The target is the ascorbate-specific PTS system EIIA component from Bacillota, or possibly one domain of it. The binder is a nanobody (VHH), numbered sequentially along its chain. All structures and changes in binding described here come from computation, not experiment.

Target sequence: MVKLLIDLITEGTIDLEVSAENWEAAVRKGGELLVSSGAAENRYIKAMIEMVRQLGPYIVISKGIAFPHARPEDGVLKNGVSLITLKEAVDFGDEDNDPIKLVISFCSTDSEGHLTALSELVDFLRDEDAVNNVMNAKSKSEVVEIMKRVVAAG

Starting nanobody: QVQLVESGGGLVQPGGSLRLSCAASGINIFNAISGWYRQAPGKQRELVARSRLAVWTKYADSVKGRFTISRDNDKSTVYLQMNSLKPEDTAVYYCNIQIVDPWEPEKYDSWGQGTQVTVSS

The two are predicted to dock like this:
Amino acid sequence: MVKLLIDLITEGTIDLEVSAENWEAAVRKGGELLVSSGAAENRYIKAMIEMVRQLGPYIVISKGIAFPHARPEDGVLKNGVSLITLKEAVDFGDEDNDPIKLVISFCSTDSEGHLTALSELVDFLRDEDAVNNVMNAKSKSEVVEIMKRVVAAG
Amino acid sequence: QVQLVESGGGLVQPGGSLRLSCAASGINIFNAISGWYRQAPGKQRELVARSRLAVWTKYADSVKGRFTISRDNDKSTVYLQMNSLKPEDTAVYYCNIQIVDPWEPEKYDSWGQGTQVTVSS
């Protein structure tokens, strides 16, 4: 069984206390980690932003948390996850869940991987202590440890 | 087209409880935004509760602490537990299921036929 967050999240796919002027900059920062890890082409970043412009902030999934993603045909090369925390939270346009501090970007080659990632994300979100600890983490290794523990348990 | 079938309405005394069900046979509701709305005679339809992925919920102020939205993904069913019912809760209650994520093969915004809830005065 492939565990996307366990297998894909590494210190190289994490950036903490990132400065972003607005939601587009935040999405771009997370997407750049997907690109640099080899999971997606640059056009995937544009696709994620354009989908939010067209569909509204469907990527805002919980208070303070966004899950940017687009479709596999938008330049996905392999399954990928990135995680960033923002130095100052930004609004994504969801009145109930703004402002956003935690941005977990995702790409997958098929629908089964996408559903698996959503399921693992739900398990993480249900652990309020883990979410708070990730949002306040000072080191990438701390984030990796928390995510591996919570996803493996779920 | 997907049909939403509501059930569980009826006549109840003030302070009583009802549990509404909304069966969404034929669709996977895991990534759906599910909601309950109500419409009293002569009034506009209003939000009662919404939920996404069972980790985000929003309630109308008038029902907070009394009503609980929940779901059973295996049965493709959404619920509304209604406790401490008051005469002002009297309305037709409608289920709504929305699928907005571009990863899903089709977009849905479907409504049920409604179920009457009457709280006697």

The target site combines helices and loops. The helices supply Met51, Leu55 and a largely hydrophobic face running from His114 to Arg126. The loops supply Tyr58 to Lys63, His69 to Pro72, Ser111 and a polar patch of Asp94, Asp96 and Asn97. Each mutant is made from, and compared with, the best design so far, called the working design.

## Mutant 1

The mutant carrying p.Ile33Tyr and p.Asp101Phe shows enhanced predicted binding. In CDR1, Ile33 has no stable target contact, whereas Tyr33 hydrogen bonds to target Asp94. In CDR3, Asp101 packs against target Tyr58 and His69 and hydrogen bonds to the latter, but Phe101 makes no lasting contact.

Nearby, binder Val100 gains packing on target Leu55 and Tyr58, while binder Trp103 gains target Arg71 but loses Asp110 and its hydrogen bond to the Ala70 backbone. Tyrosine's reach toward the acidic loop may help, although neither mutation is tested alone. Both are carried forward.

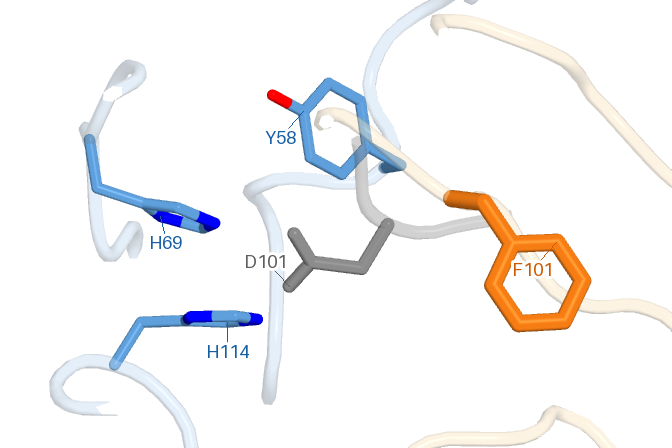
Mutation p.Asp101Phe with target Tyr58, His69 and His114; close-ups show the old side chain in gray, the new one in orange and target residues in blue. Throughout, dashed lines are the polar contacts of just the one model drawn; some don't hold up in repeat predictions, and the text doesn't count them.

## Mutant 2

If p.Phe30Thr and p.Trp56Tyr are introduced, the prediction is a large impairment. In the working design, Phe30 of CDR1 lies against target Leu118, Ser119 and Val122. Trp56 of CDR2 covers target Ser62, Asp96 and Asn97 and hydrogen bonds to Asn97. The mutant cannot be placed reliably on the target. Both side chains shrink, which may cost buried surface, but their effects cannot be separated.

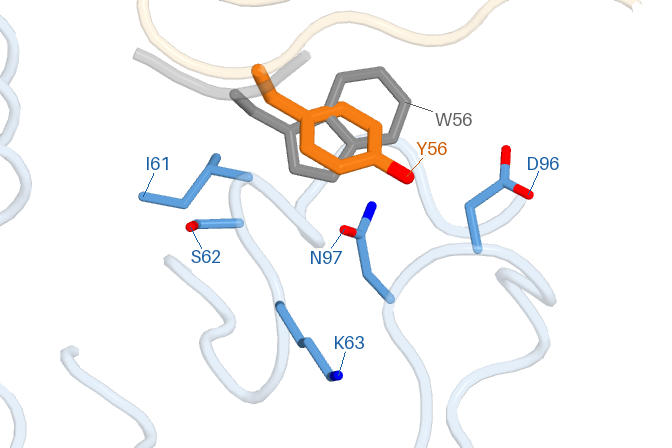
Mutation p.Trp56Tyr with target Ile61, Ser62, Lys63, Asp96 and Asn97.

## Mutant 3

With p.Arg52Leu, the nanobody is predicted to fall far short of the working design. Arg52 of CDR2 hydrogen bonds to the backbone of target Tyr58 and Val60, an interaction that a leucine side chain cannot offer. No dependable model of the mutant complex emerges, suggesting that arginine's length and hydrogen-bond donors help anchor the binder to this loop.

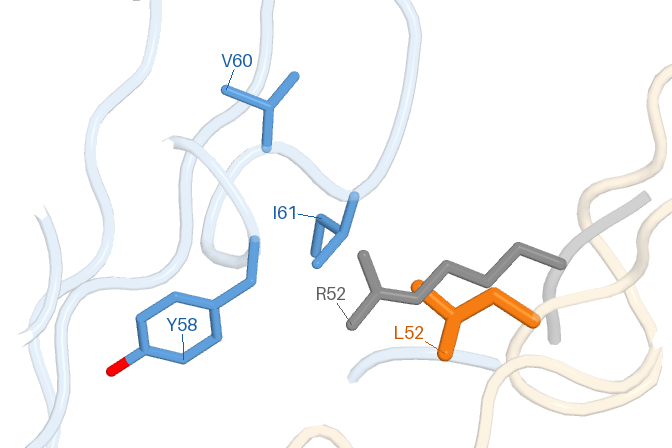
Mutation p.Arg52Leu with target Tyr58, Val60 and Ile61.

## Mutant 4

Combining p.Ala54Asp and p.Pro102Met greatly diminishes modelled binding. Ala54 of CDR2 only grazes target Arg126, and Asp54 forms a salt bridge with it, but neighboring binder Val55 loses its packing on that arginine. In CDR3, Pro102 rests on target Met51, whereas Met102 contacts His69 instead. Either mutation could be responsible, and the new salt bridge does not rescue the pair.

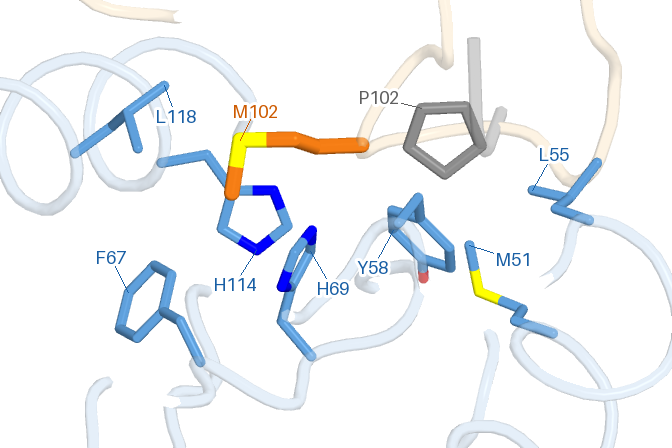
Mutation p.Pro102Met with target Met51, Leu55, Tyr58, Phe67, His69, His114 and Leu118.

## Mutant 5

Introducing p.Asn31Val is expected to impair binding severely. Asn31 of CDR1 lightly touches target Leu115 and Leu118, and Val31 packs on Leu115. Elsewhere, binder Tyr33 loses its hydrogen bond to target Asp94, and binder Val55 and Val100 lose packing on target Arg126 and Leu55, respectively. The branched side chain may shift CDR1, trading contacts across the interface for a local hydrophobic gain.

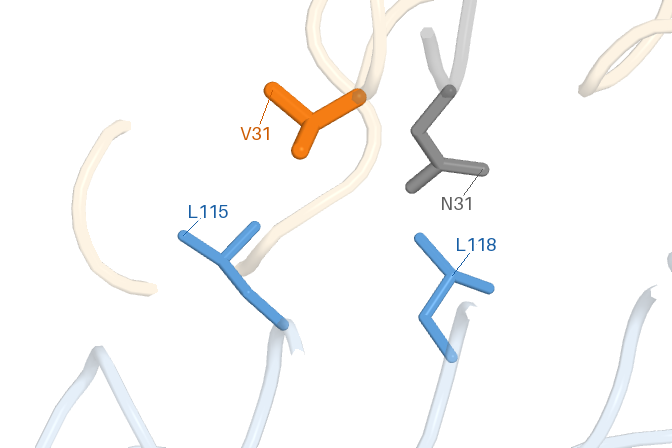
Mutation p.Asn31Val with target Leu115 and Leu118.

## Mutant 6

The p.Lys107Val mutant roughly matches the working design in predicted binding. At this CDR3 position, lysine and valine both merely brush target Leu55, although binder Trp103 loses contact with target Ser111 in the mutant. The positive charge appears dispensable in this background. With no clear gain, Lys107 is retained.

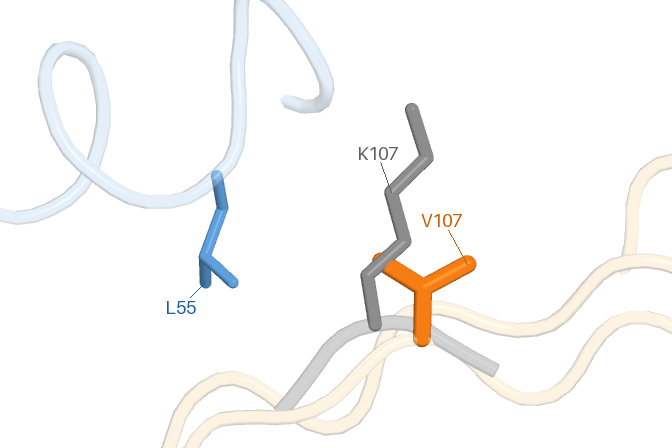
Mutation p.Lys107Val with target Leu55.

## Mutant 7

In the p.Lys107Leu mutant, computed binding is diminished. Leucine, like lysine, makes only glancing contact with target Leu55, and binder Trp103 no longer packs on target Pro72. A small rearrangement of CDR3 is possible, but the contacts do not clearly explain why leucine fares worse than valine.

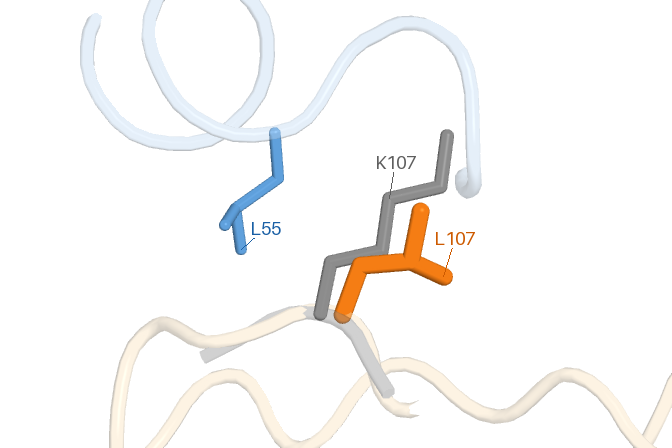
Mutation p.Lys107Leu with target Leu55.

## Mutant 8

When p.Phe30Tyr is introduced, a large impairment is predicted. Phe30 packs on target Leu118, Ser119 and Val122, whereas Tyr30 keeps only Ser119. Binder Leu53 picks up Val122 without making good the loss. The added hydroxyl probably fits poorly against this hydrophobic helix face and displaces the ring.

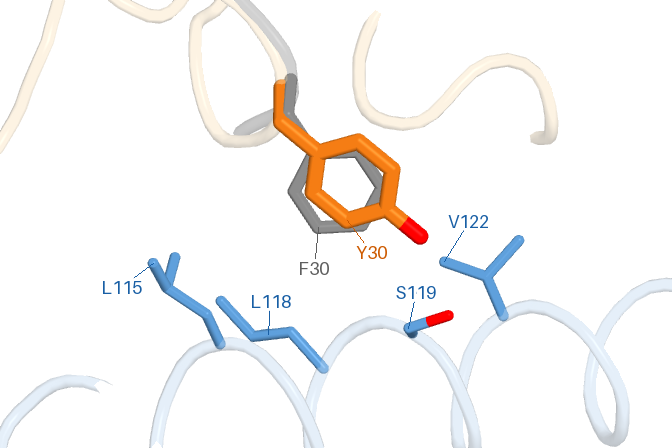
Mutation p.Phe30Tyr with target Leu115, Leu118, Ser119 and Val122.

## Mutant 9

The pair p.Phe30Tyr and p.Ala54Val is modelled to underperform the working design by a wide margin. Here Tyr30 keeps target Leu118 and Ser119 but again cedes Val122 to binder Leu53. Val54, like alanine, scarcely reaches target Arg126. Because Tyr30 alone produces a large predicted loss, the result shows only that valine does not compensate.

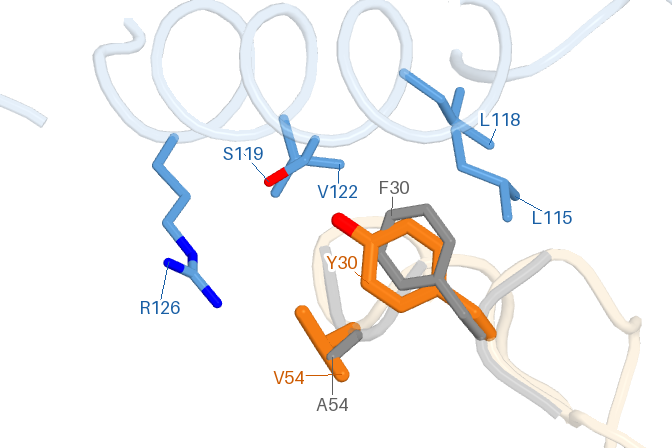
Mutations p.Phe30Tyr and p.Ala54Val with target Leu115, Leu118, Ser119, Val122 and Arg126.

## Mutant 10

For the p.Val55Thr mutant, predicted binding is sharply reduced. Valine and threonine at this CDR2 position both pack on target Leu125 and Arg126, so the contacts alone do not explain the drop. Threonine replaces a methyl group with a hydroxyl, which may be costly to bury against leucine without a hydrogen-bond partner.

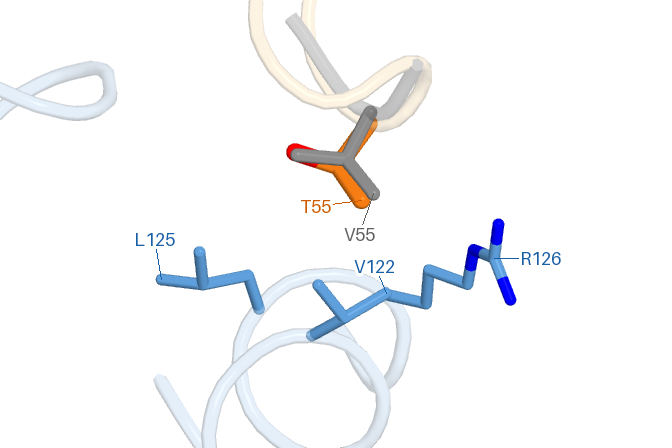
Mutation p.Val55Thr with target Val122, Leu125 and Arg126.

## Mutant 11

If p.Phe30Leu and p.Lys107Ser are made together, the expected result is impaired binding. The packing of Phe30 gives way to faint contact between Leu30 and target Leu115 and Leu118, and Ser107 loses lysine's light touch on target Leu55. Binder Leu53 gains target Leu118, but binder Tyr33 loses its bond to target Asp94. Leucine may cover the helix less well than a flat ring, though the serine could also contribute.

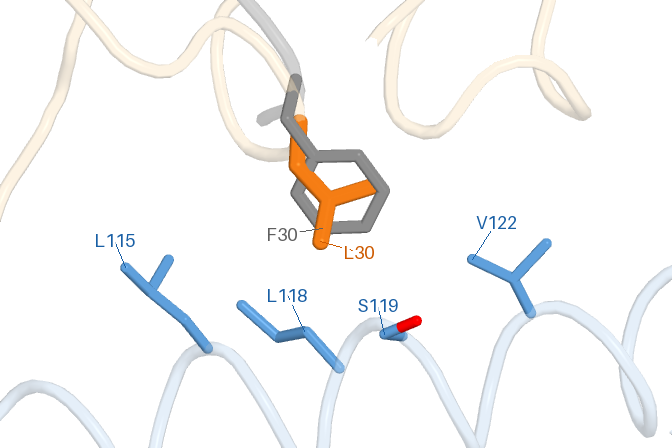
Mutation p.Phe30Leu with target Leu115, Leu118, Ser119 and Val122.

## Mutant 12

With p.Trp103Tyr, the nanobody is predicted to outperform the working design. Trp103 of CDR3 packs on target Ala70, Arg71, Pro72, Ser111 and His114. Tyr103 keeps all of these, adds Met51 and hydrogen bonds to the Ala70 backbone. Binder Lys107 also gains a hydrogen bond to the backbone of target Leu55. The smaller ring and its hydroxyl seem to suit this pocket, preserving aromatic packing while pairing with its backbone. The mutation is carried forward.

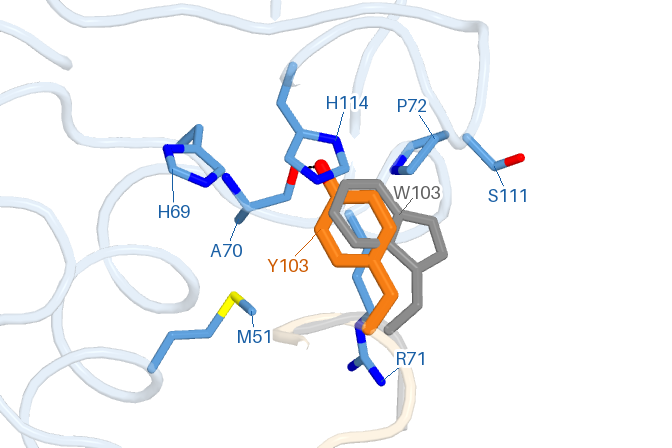
Mutation p.Trp103Tyr with target Met51, His69, Ala70, Arg71, Pro72, Ser111 and His114.

## Mutant 13

The p.Ala54Gly mutant shows greatly diminished computed binding. Ala54 now has no persistent target contact, and Gly54 just skims target Arg126, so the effect is probably indirect. Binder Phe30 loses target Val122, and binder Tyr33 exchanges its bonds to target Asp94 and Asn97 for one to the Tyr58 backbone. Binder Arg52 gains a salt bridge to target Asp94, and binder Asn31 gains packing on target Leu115. Glycine may loosen CDR2 and let the interface slip.

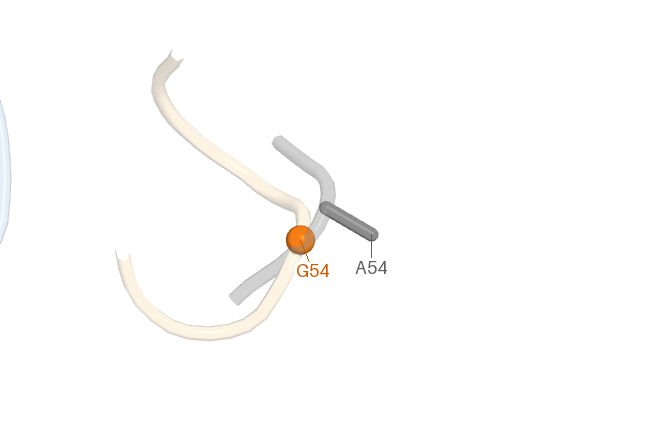
Mutation p.Ala54Gly, with no target residue near enough to be drawn.

## Mutant 14

Introducing p.Tyr33Trp and p.Pro102Tyr gives a large predicted impairment. Tyr33 hydrogen bonds to target Asp94 and Asn97, and Pro102 packs on target Met51 and Tyr58. The mutant has no trustworthy modelled position, so its contacts are unknown. Loss of the hydroxyl at 33, loss of proline's rigidity or the added bulk at either site could be responsible.

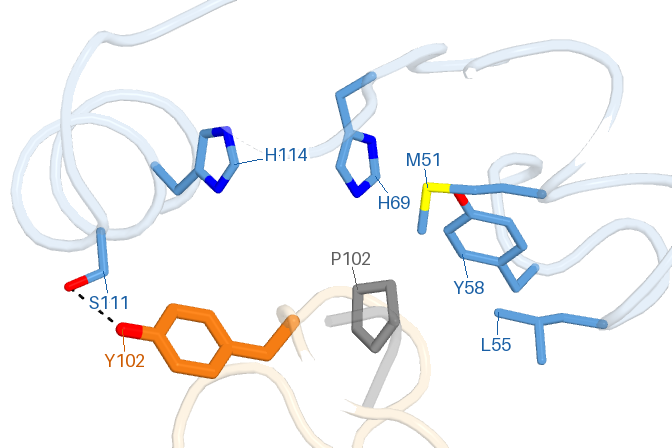
Mutation p.Pro102Tyr with target Met51, Leu55, Tyr58, His69, Ser111 and His114.

## Mutant 15

The p.Pro102Ala mutant is predicted to rank far below the working design. Proline's packing on target Met51 and Tyr58 dwindles to a slight contact with Met51. Binder Phe30 loses target Val122, and binder Tyr33 and Lys107 lose hydrogen bonds to target Asn97 and Leu55, respectively, although Tyr33 gains one to the target Val60 backbone. Proline probably both fills this spot and holds CDR3 in shape, consistent with the predicted losses in the methionine and tyrosine mutants.

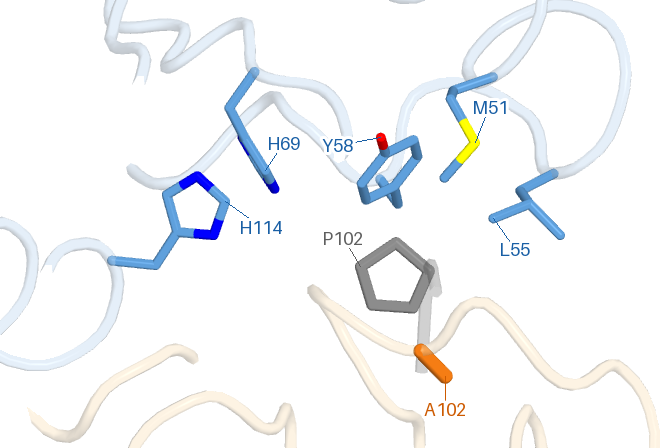
Mutation p.Pro102Ala with target Met51, Leu55, Tyr58, His69 and His114.

## Final design and site preferences

The best design is mutant 12, which carries p.Ile33Tyr, p.Asp101Phe and p.Trp103Tyr. It is predicted to bind far better than the starting nanobody, with moderate confidence in the modelled interface.

Final sequence: QVQLVESGGGLVQPGGSLRLSCAASGINIFNAYSGWYRQAPGKQRELVARSRLAVWTKYADSVKGRFTISRDNDKSTVYLQMNSLKPEDTAVYYCNIQIVFPYEPEKYDSWGQGTQVTVSS

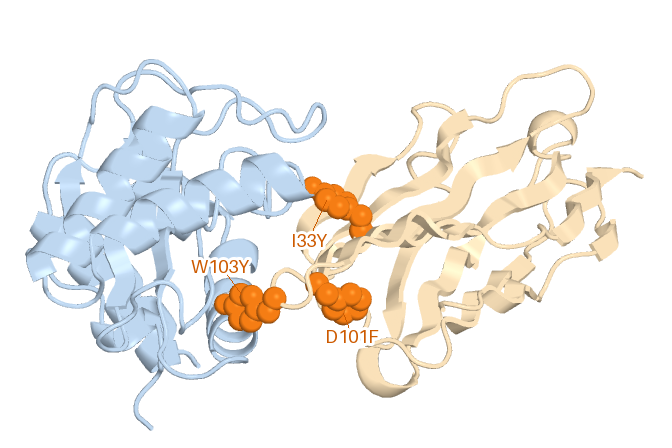
The final complex, with the target in pale blue, the binder in pale orange and side chains that differ from the start as orange spheres.

On the target helices, the predictions favor nonpolar binder side chains: Phe30 against Leu118, Ser119 and Val122, Val55 against Leu125 and Arg126, and Pro102 against Met51 and nearby Tyr58. At the target loops, they favor side chains that can hydrogen bond: Arg52 to the Tyr58 and Val60 backbone, and Tyr103 to the Ala70 backbone. The target's Asp94, Asp96 and Asn97 are met by binder Tyr33 and Trp56, neither tested alone, and by salt bridges from the unvaried Arg50 and Lys58.

The predictions argue against hydroxyls at binder positions 30 and 55, leucine at 52 or 107, valine at 31, glycine at 54 and replacing Pro102. They favor new contacts that leave the rest of the interface in place.